# Mutating a minibinder against barrier-to-autointegration factor

The target was barrier-to-autointegration factor from *Mytilus*.

Target sequence: MATPSAKHATFASRSIKGVGVGDVPGIGDKSKERLSKEKITKAQQLLGHFLILDMDKEKFKDFLQKFGMNEKQQTDAFNAVNDWAEQHL

Starting binder: KKKIKKKKKKLKKLFRKFLKLLKKAKKKLEKYIAAVKAIMKNNGGSEEEEIEARKFIKEAENNLADEAWRAIEIFEEEREKIKKMERKERE

In silico complex, binder last:
């Protein structure tokens, strides 16, 4: 099992308040731009969608695919969001 | 010590109850969306009307997600209060 990236560890350990969506692991500049077109600019908004999707891995990854994220990016984002929710909720 | 544990358990129960309510709200929205689409088909909706309906549906889903993240703030704040209580208990 690989050690979590610094980006993952930072995201999972801190409050979600004011965190930009691009600070979520797996979300790069292109994905950030596509999410912004749908008015999703904050990590907390992404977490809202995660909750709507029943915190389900496959449903969340399918949602992210619509914004051009590949399998690895989808997995990284899910792991980070899920880890955050387990620690803070 | 027992007080803190009871508060953690109560907060977890409240969060699970919130998730159930959110799931019900999403199902009601999906049923409404399906009904709107059925009415449009029966009345011969245009391509423009279908595109506008899809935009409305997407907006409604985003609004529901916004309500969900506002609840996240409340749960995060309550969890932090419990973490502070745990630190004081240890000292």
């Amino acid at each position: 099992m690989a050690t979590p990236s610094a980006k993952h560890a930072t995201f999972a350990s801190r409050s979600i308040k004011g965190v930009g969506v691009g600070d979520v692991p797996g979300i790069g500049d292109k994905s950030k731009e596509r999410l912004s077109k749908e008015k999703i600019t904050k990590a907390q908004q992404l977490l809202g969608h995660f909750l709507i999707l029943d915190m389900d891995k496959e449903k969340f990854k399918d949602f992210l695919q619509k914004f051009g994220m590949n399998e690895k990016q989808q997995t990284d984002a899910f792991n980070a969001v899920n880890d955050w929710a387990e620690q803070h909720l | 010590k027992k007080k803190i544990k009871k508060k953690k358990k109560k907060l977890k129960k409240l969060f699970r109850k919130f998730l159930k309510l959110l799931k019900k709200a999403k199902k009601k929205l999906e049923k409404y969306i399906a009904a709107v689409k059925a009415i449009m088909k029966n009345n011969g909706g245009s391509e423009e009307e279908e595109i506008e309906a899809r935009k409305f549906i997407k907006e409604a889903e985003n609004n529901l997600a916004d309500e969900a993240w506002r609840a996240i703030e409340i749960f995060e704040e309550e969890r932090e209060k419990i973490k502070k209580m745990e630190r004081k208990e240890r000292e």

All structures and outcomes described here were computed, and none was measured in an experiment.

## 1. F15I+F18L

F15I+F18L made no appreciable difference to the prediction, so the starting design remained the current lead. On the binder's first helix, Phe15 had rested against target Leu89 and Phe18 had grazed target Leu51. Neither smaller replacement held a contact, but binder Phe75 settled against target Leu89, perhaps compensating.

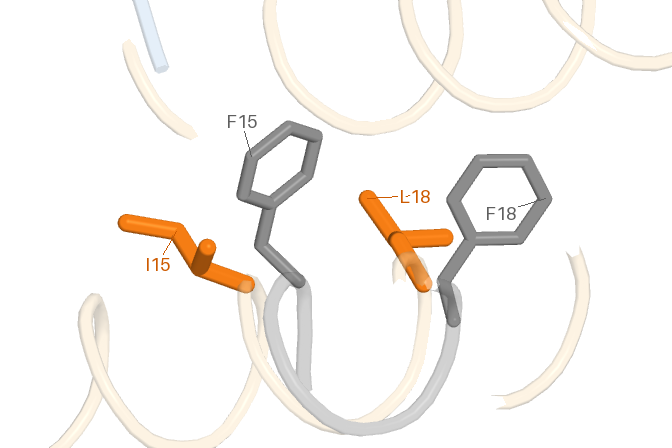
F15I+F18L, with the old binder overlaid on the new pose, old side chains gray and new ones orange; target residues, blue in close-ups, are too distant to appear. Throughout, dashed lines are the polar contacts of just the one model drawn; the discussion ignores those that don't recur across predictions.

## 2. L22T+F75V

L22T+F75V was disfavored by the calculation and dropped. Binder Leu22 had lain against target Leu51 and Ile52, while Phe75, on the binder's second helix, had brushed target His88 and Leu89. The mutant could not be placed reliably, so a loss of hydrophobic coverage was only a plausible explanation.

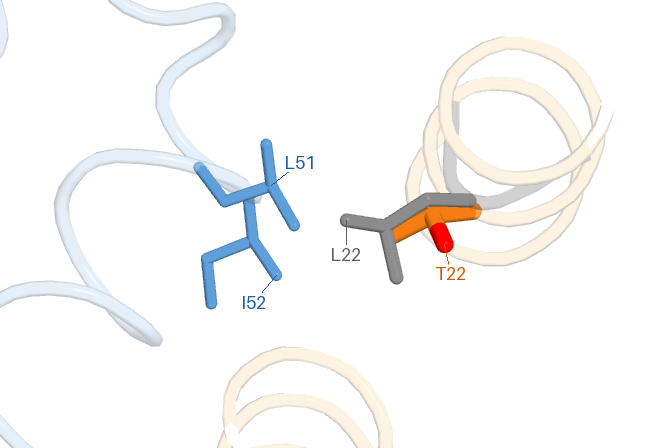
L22T beside target Leu51 and Ile52.

## 3. L22R+A65I

The predicted effect of L22R+A65I was strongly negative. Ala65, on the binder's second helix, had fitted against target Gly48, His49 and Ile52. No trustworthy complex emerged, but isoleucine may have crowded that spot, and binder Arg22 would have brought a charge to a hydrophobic patch.

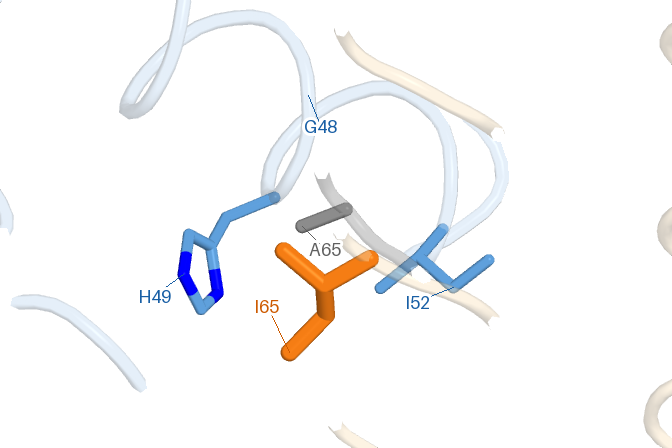
A65I with target Gly48, His49 and Ile52.

## 4. E59K+R79E

E59K+R79E, a pair of charge reversals on the second helix, was expected to hurt. Binder Glu59 had skimmed target Lys39, and binder Arg79 had hydrogen-bonded to the backbone of Leu89, the target's last residue. Repulsion from that lysine or the terminal carboxylate was conceivable, although the mutant's placement was uncertain.

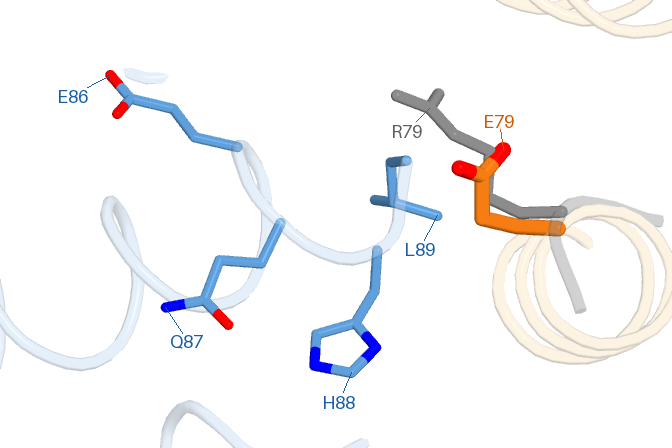
R79E near target Glu86, Gln87, His88 and Leu89.

## 5. K58M+R79M

K58M+R79M was strongly favored by the calculation and became the current lead. Binder Lys58 had formed a salt bridge with target Glu38; the nonpolar Met58 still lay against that residue and also reached target Phe63. Binder Met79 gave up arginine's backbone hydrogen bond and found no stable partner. Meanwhile, target Lys17 gained a contact with binder Trp69 and a salt bridge with binder Glu73. Better nonpolar packing may have contributed, but neither mutation was tested alone.

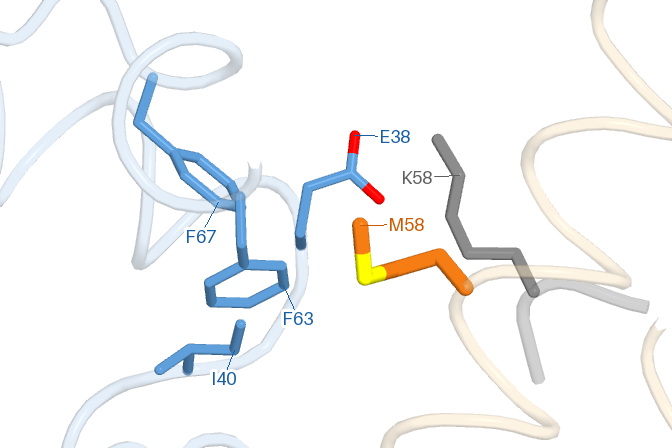
K58M among target Glu38, Ile40, Phe63 and Phe67.

## 6. A65Q+E76L

A65Q+E76L was computed to be highly unfavorable. In the current lead, binder Ala65 sat against target Gly48 and His49, and binder Glu76 against target Trp84. The mutant had no dependable binding geometry, although another enlargement of binder position 65 again suggested crowding.

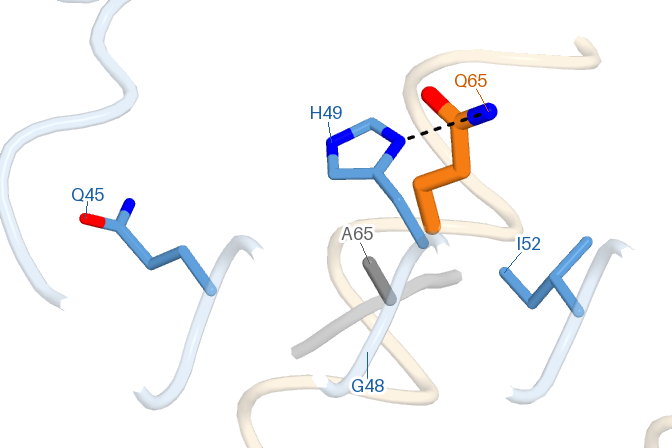
A65Q with target Gln45, Gly48, His49 and Ile52.

## 7. A68G+E76A

The calculation disfavored A68G+E76A, and the pair was set aside. Binder Ala68 had nestled against target Gly48 and Leu51, whereas glycine only grazed the leucine. Binder Ala76 likewise retained little of glutamate's contact with target Trp84. Either loss could have mattered, as could glycine's tendency to destabilize helices.

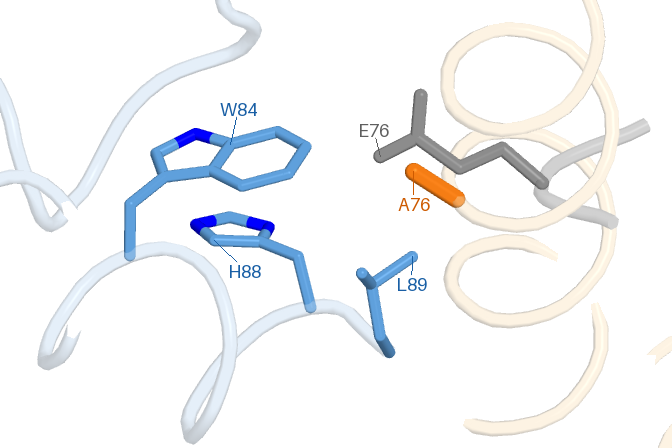
E76A near target Trp84, His88 and Leu89.

## 8. L19R+E76A

L19R+E76A was expected to help, and both mutations entered the current lead. On the binder's first helix, Leu19 had touched target Leu51. Arginine instead engaged a target loop, forming a salt bridge and a backbone hydrogen bond with Asp54 and lying along Met55. Binder Ala76 again made only light contact. Since the previous mutant shared E76A, the difference pointed to a benefit from binder Arg19, a cost from Gly68, or both.

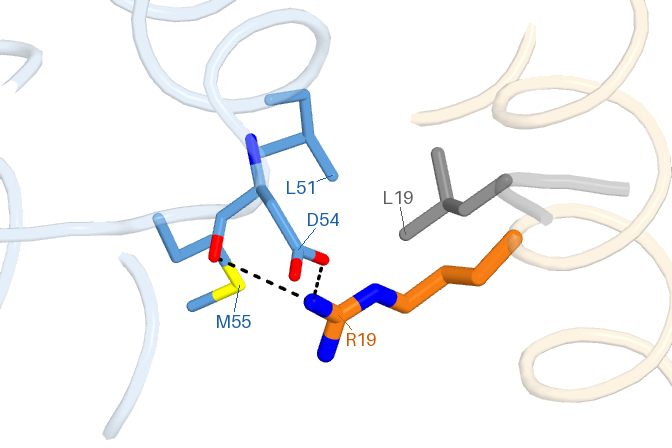
L19R with target Leu51, Asp54 and Met55.

## 9. K23E+A68S

K23E+A68S had a negative predicted effect. Binder Lys23 had been just within reach of target Asp54, and glutamate put a like charge beside it. Binder Ser68 made fuller contact with target Gly48 and Leu51 than alanine had. Repulsion seemed a likely cause, though a hydroxyl in nonpolar surroundings might also have been costly.

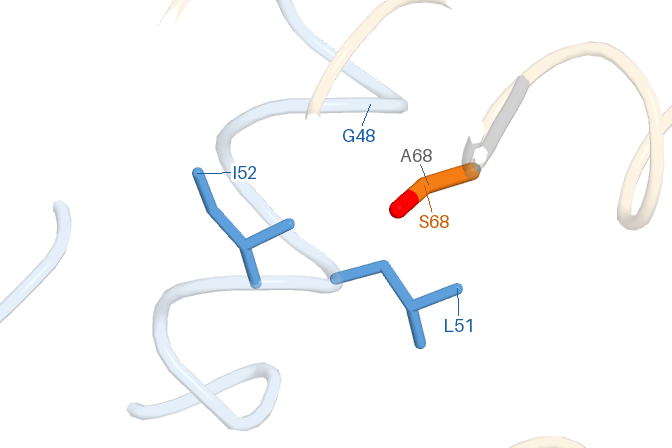
A68S beside target Gly48, Leu51 and Ile52.

## 10. K26F+M58A

K26F+M58A was computed to be unfavorable. Binder Lys26 had donated a hydrogen bond to the backbone of target Ile52, which phenylalanine exchanged for nonpolar contact with target Ile52 and Leu53. Shortening binder Met58 removed most of its contact with target Glu38. The new ring apparently did not make up for these losses.

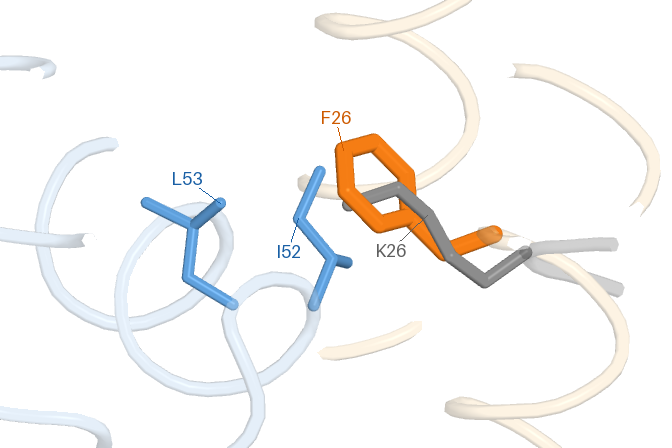
K26F against target Ile52 and Leu53.

## 11. K55N+A65F

The calculation strongly disfavored K55N+A65F. Binder position 55 went from having no lasting contact to brushing target Lys39. Binder Phe65 lay against target Gly48, His49 and Ile52, but binder Arg19 lost its bonds to target Asp54, and binder Leu22 left target Leu51. The bulky ring probably shifted the neighboring helix out of position on the target.

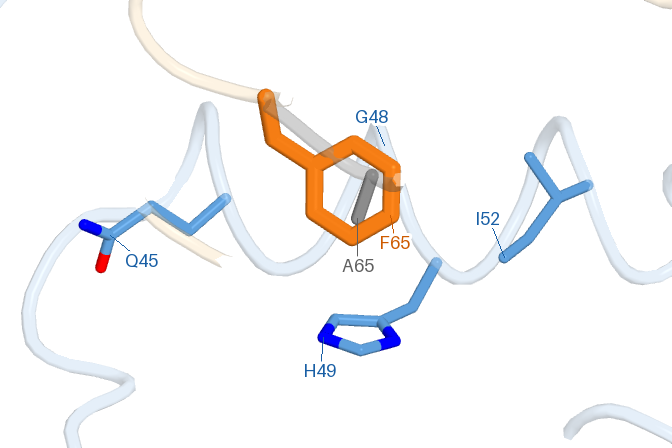
A65F with target Gln45, Gly48, His49 and Ile52.

## 12. L22Q+M79E

L22Q+M79E was expected to hurt badly. Polar Gln22 on the binder lost leucine's hold on target Leu51 and Ile52, and binder Glu79 lost methionine's faint contact with target His88 and Leu89. Binder Arg19 also disengaged from target Asp54 and Met55, suggesting that the leucine had helped anchor the first helix.

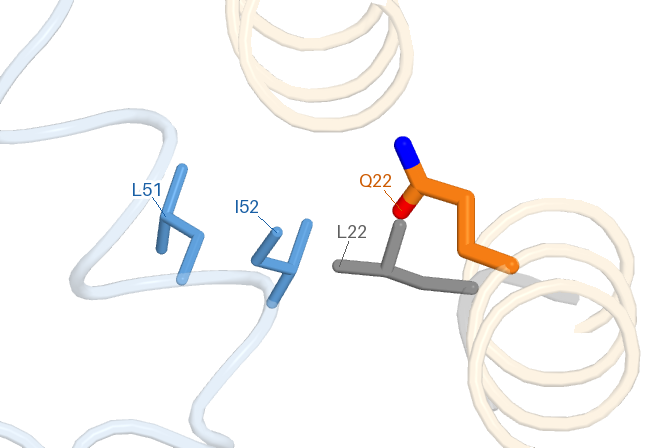
L22Q near target Leu51 and Ile52.

## 13. K23R+I72A

The predicted effect of K23R+I72A was positive, making this mutant the current lead. Binder Arg23 formed a salt bridge with target Asp54, which lysine had scarcely reached. Binder Ala72 surrendered most of isoleucine's contact with target Leu51, Trp84 and Leu89. Elsewhere, binder Met79 settled onto target His88, while binder Glu73 lost its salt bridge to target Lys17. The new charge pair may have outweighed the losses, or alanine may have eased the fit.

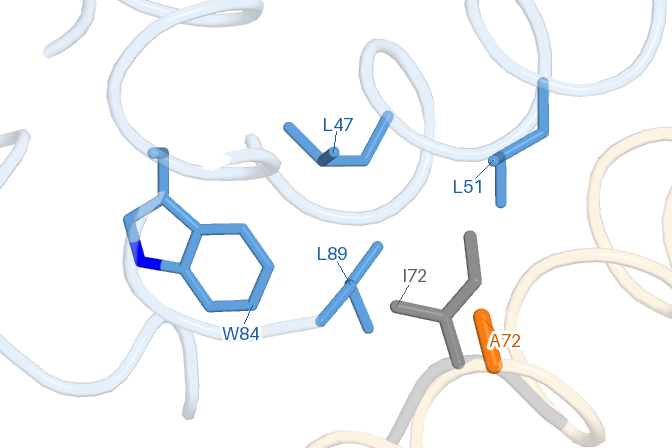
I72A among target Leu47, Leu51, Trp84 and Leu89.

## 14. E59D+E61Q

E59D+E61Q was computed to be roughly neutral and was not kept. Binder Asp59 picked up a glancing contact with target Lys39. Binder Gln61 still skimmed target His49 and Ile52, though no longer Lys66. Both positions appeared peripheral enough to tolerate conservative changes.

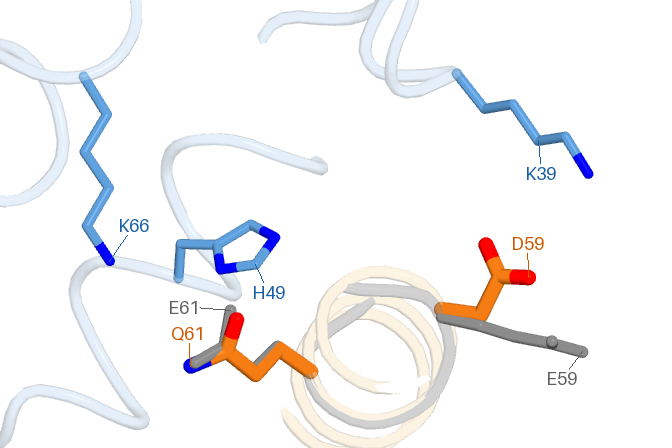
E59D+E61Q with target Lys39, His49 and Lys66.

## 15. K27R+A68G

K27R+A68G was disfavored by the calculation. Binder position 27 had no persistent target contact as either residue, while binder Gly68 loosened the contact with target Leu51. Binder Ala72 gained contact with target Leu89, evidently too little to compensate. As in mutant 7, glycine was a likely, though unproven, cause.

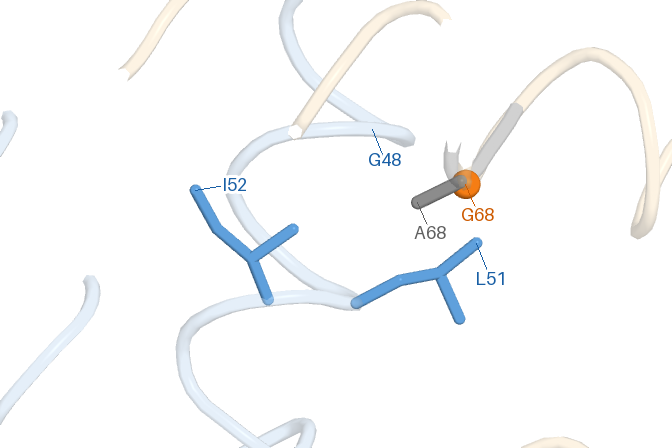
A68G beside target Gly48, Leu51 and Ile52.

## 16. A38R+E61Q

A38R+E61Q left the prediction essentially unchanged, and the current lead stood. Binder position 38, on the first helix, did not engage the target before or after. Binder Gln61 again stayed in light contact with target His49 and Ile52.

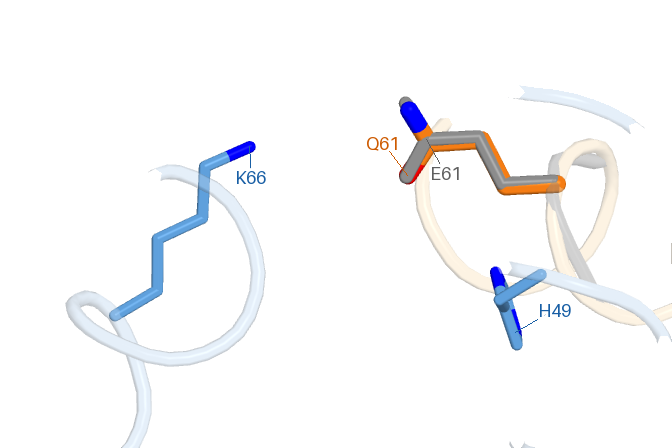
E61Q near target His49 and Lys66.

## 17. E48K+E61Q

E48K+E61Q was expected neither to help nor to hurt, and was not adopted. Binder position 48 had no stable target partner with either charge, which probably explained why the reversal was tolerated. Binder Gln61 behaved as before.

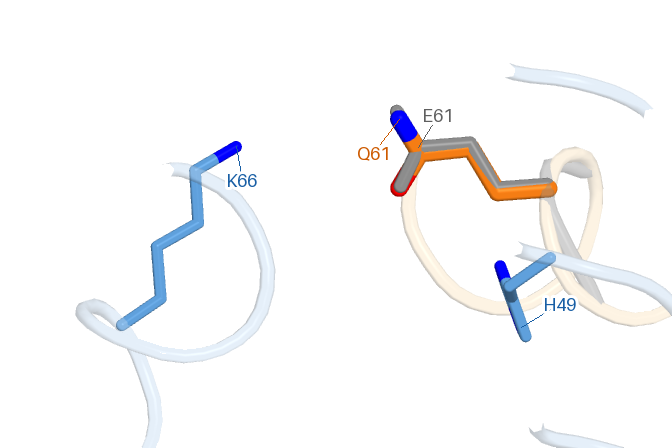
E61Q alongside target His49 and Lys66.

## The final design and what the predictions favored

Mutant 13 was the best design overall. It carried L19R+K23R+K58M+I72A+E76A+R79M, was strongly favored over the starting binder, and had a confidently predicted interface.

Final sequence: KKKIKKKKKKLKKLFRKFRKLLRKAKKKLEKYIAAVKAIMKNNGGSEEEEIEARKFIMEAENNLADEAWRAAEIFAEEMEKIKKMERKERE

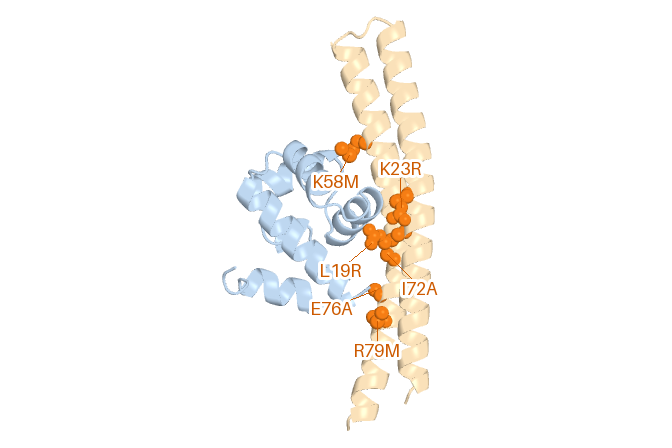
The whole final complex, with the target pale blue, the binder pale orange and side chains that differ from the start as orange spheres.

The predictions favored a nonpolar center, with binder Leu22, Leu64, Ala65 and Ala68 covering target Gly48, His49, Leu51 and Ile52. Beside it, they favored long, positively charged side chains, with binder Arg19 and Arg23 both pairing with target Asp54. Methionines at binder positions 58 and 79 were favored as a pair and ended up against target Glu38 and His88, while alanine sufficed at binder positions 72 and 76.

Other modelled contacts were never probed by mutation. Binder Trp69 covered target Ile16, Gln44, Leu47 and Trp84, binder Asn62 hydrogen-bonded to target Glu38 and His49, and binder Glu77 formed a salt bridge with target Lys17.

Because mutations came in pairs, the warnings remained inferences. On the binder, the predictions argued most consistently against enlarging Ala65, making Leu22 polar or charged, and putting glycine at position 68. More tentatively, they argued against negative charge near target Asp54 or the target's C-terminus.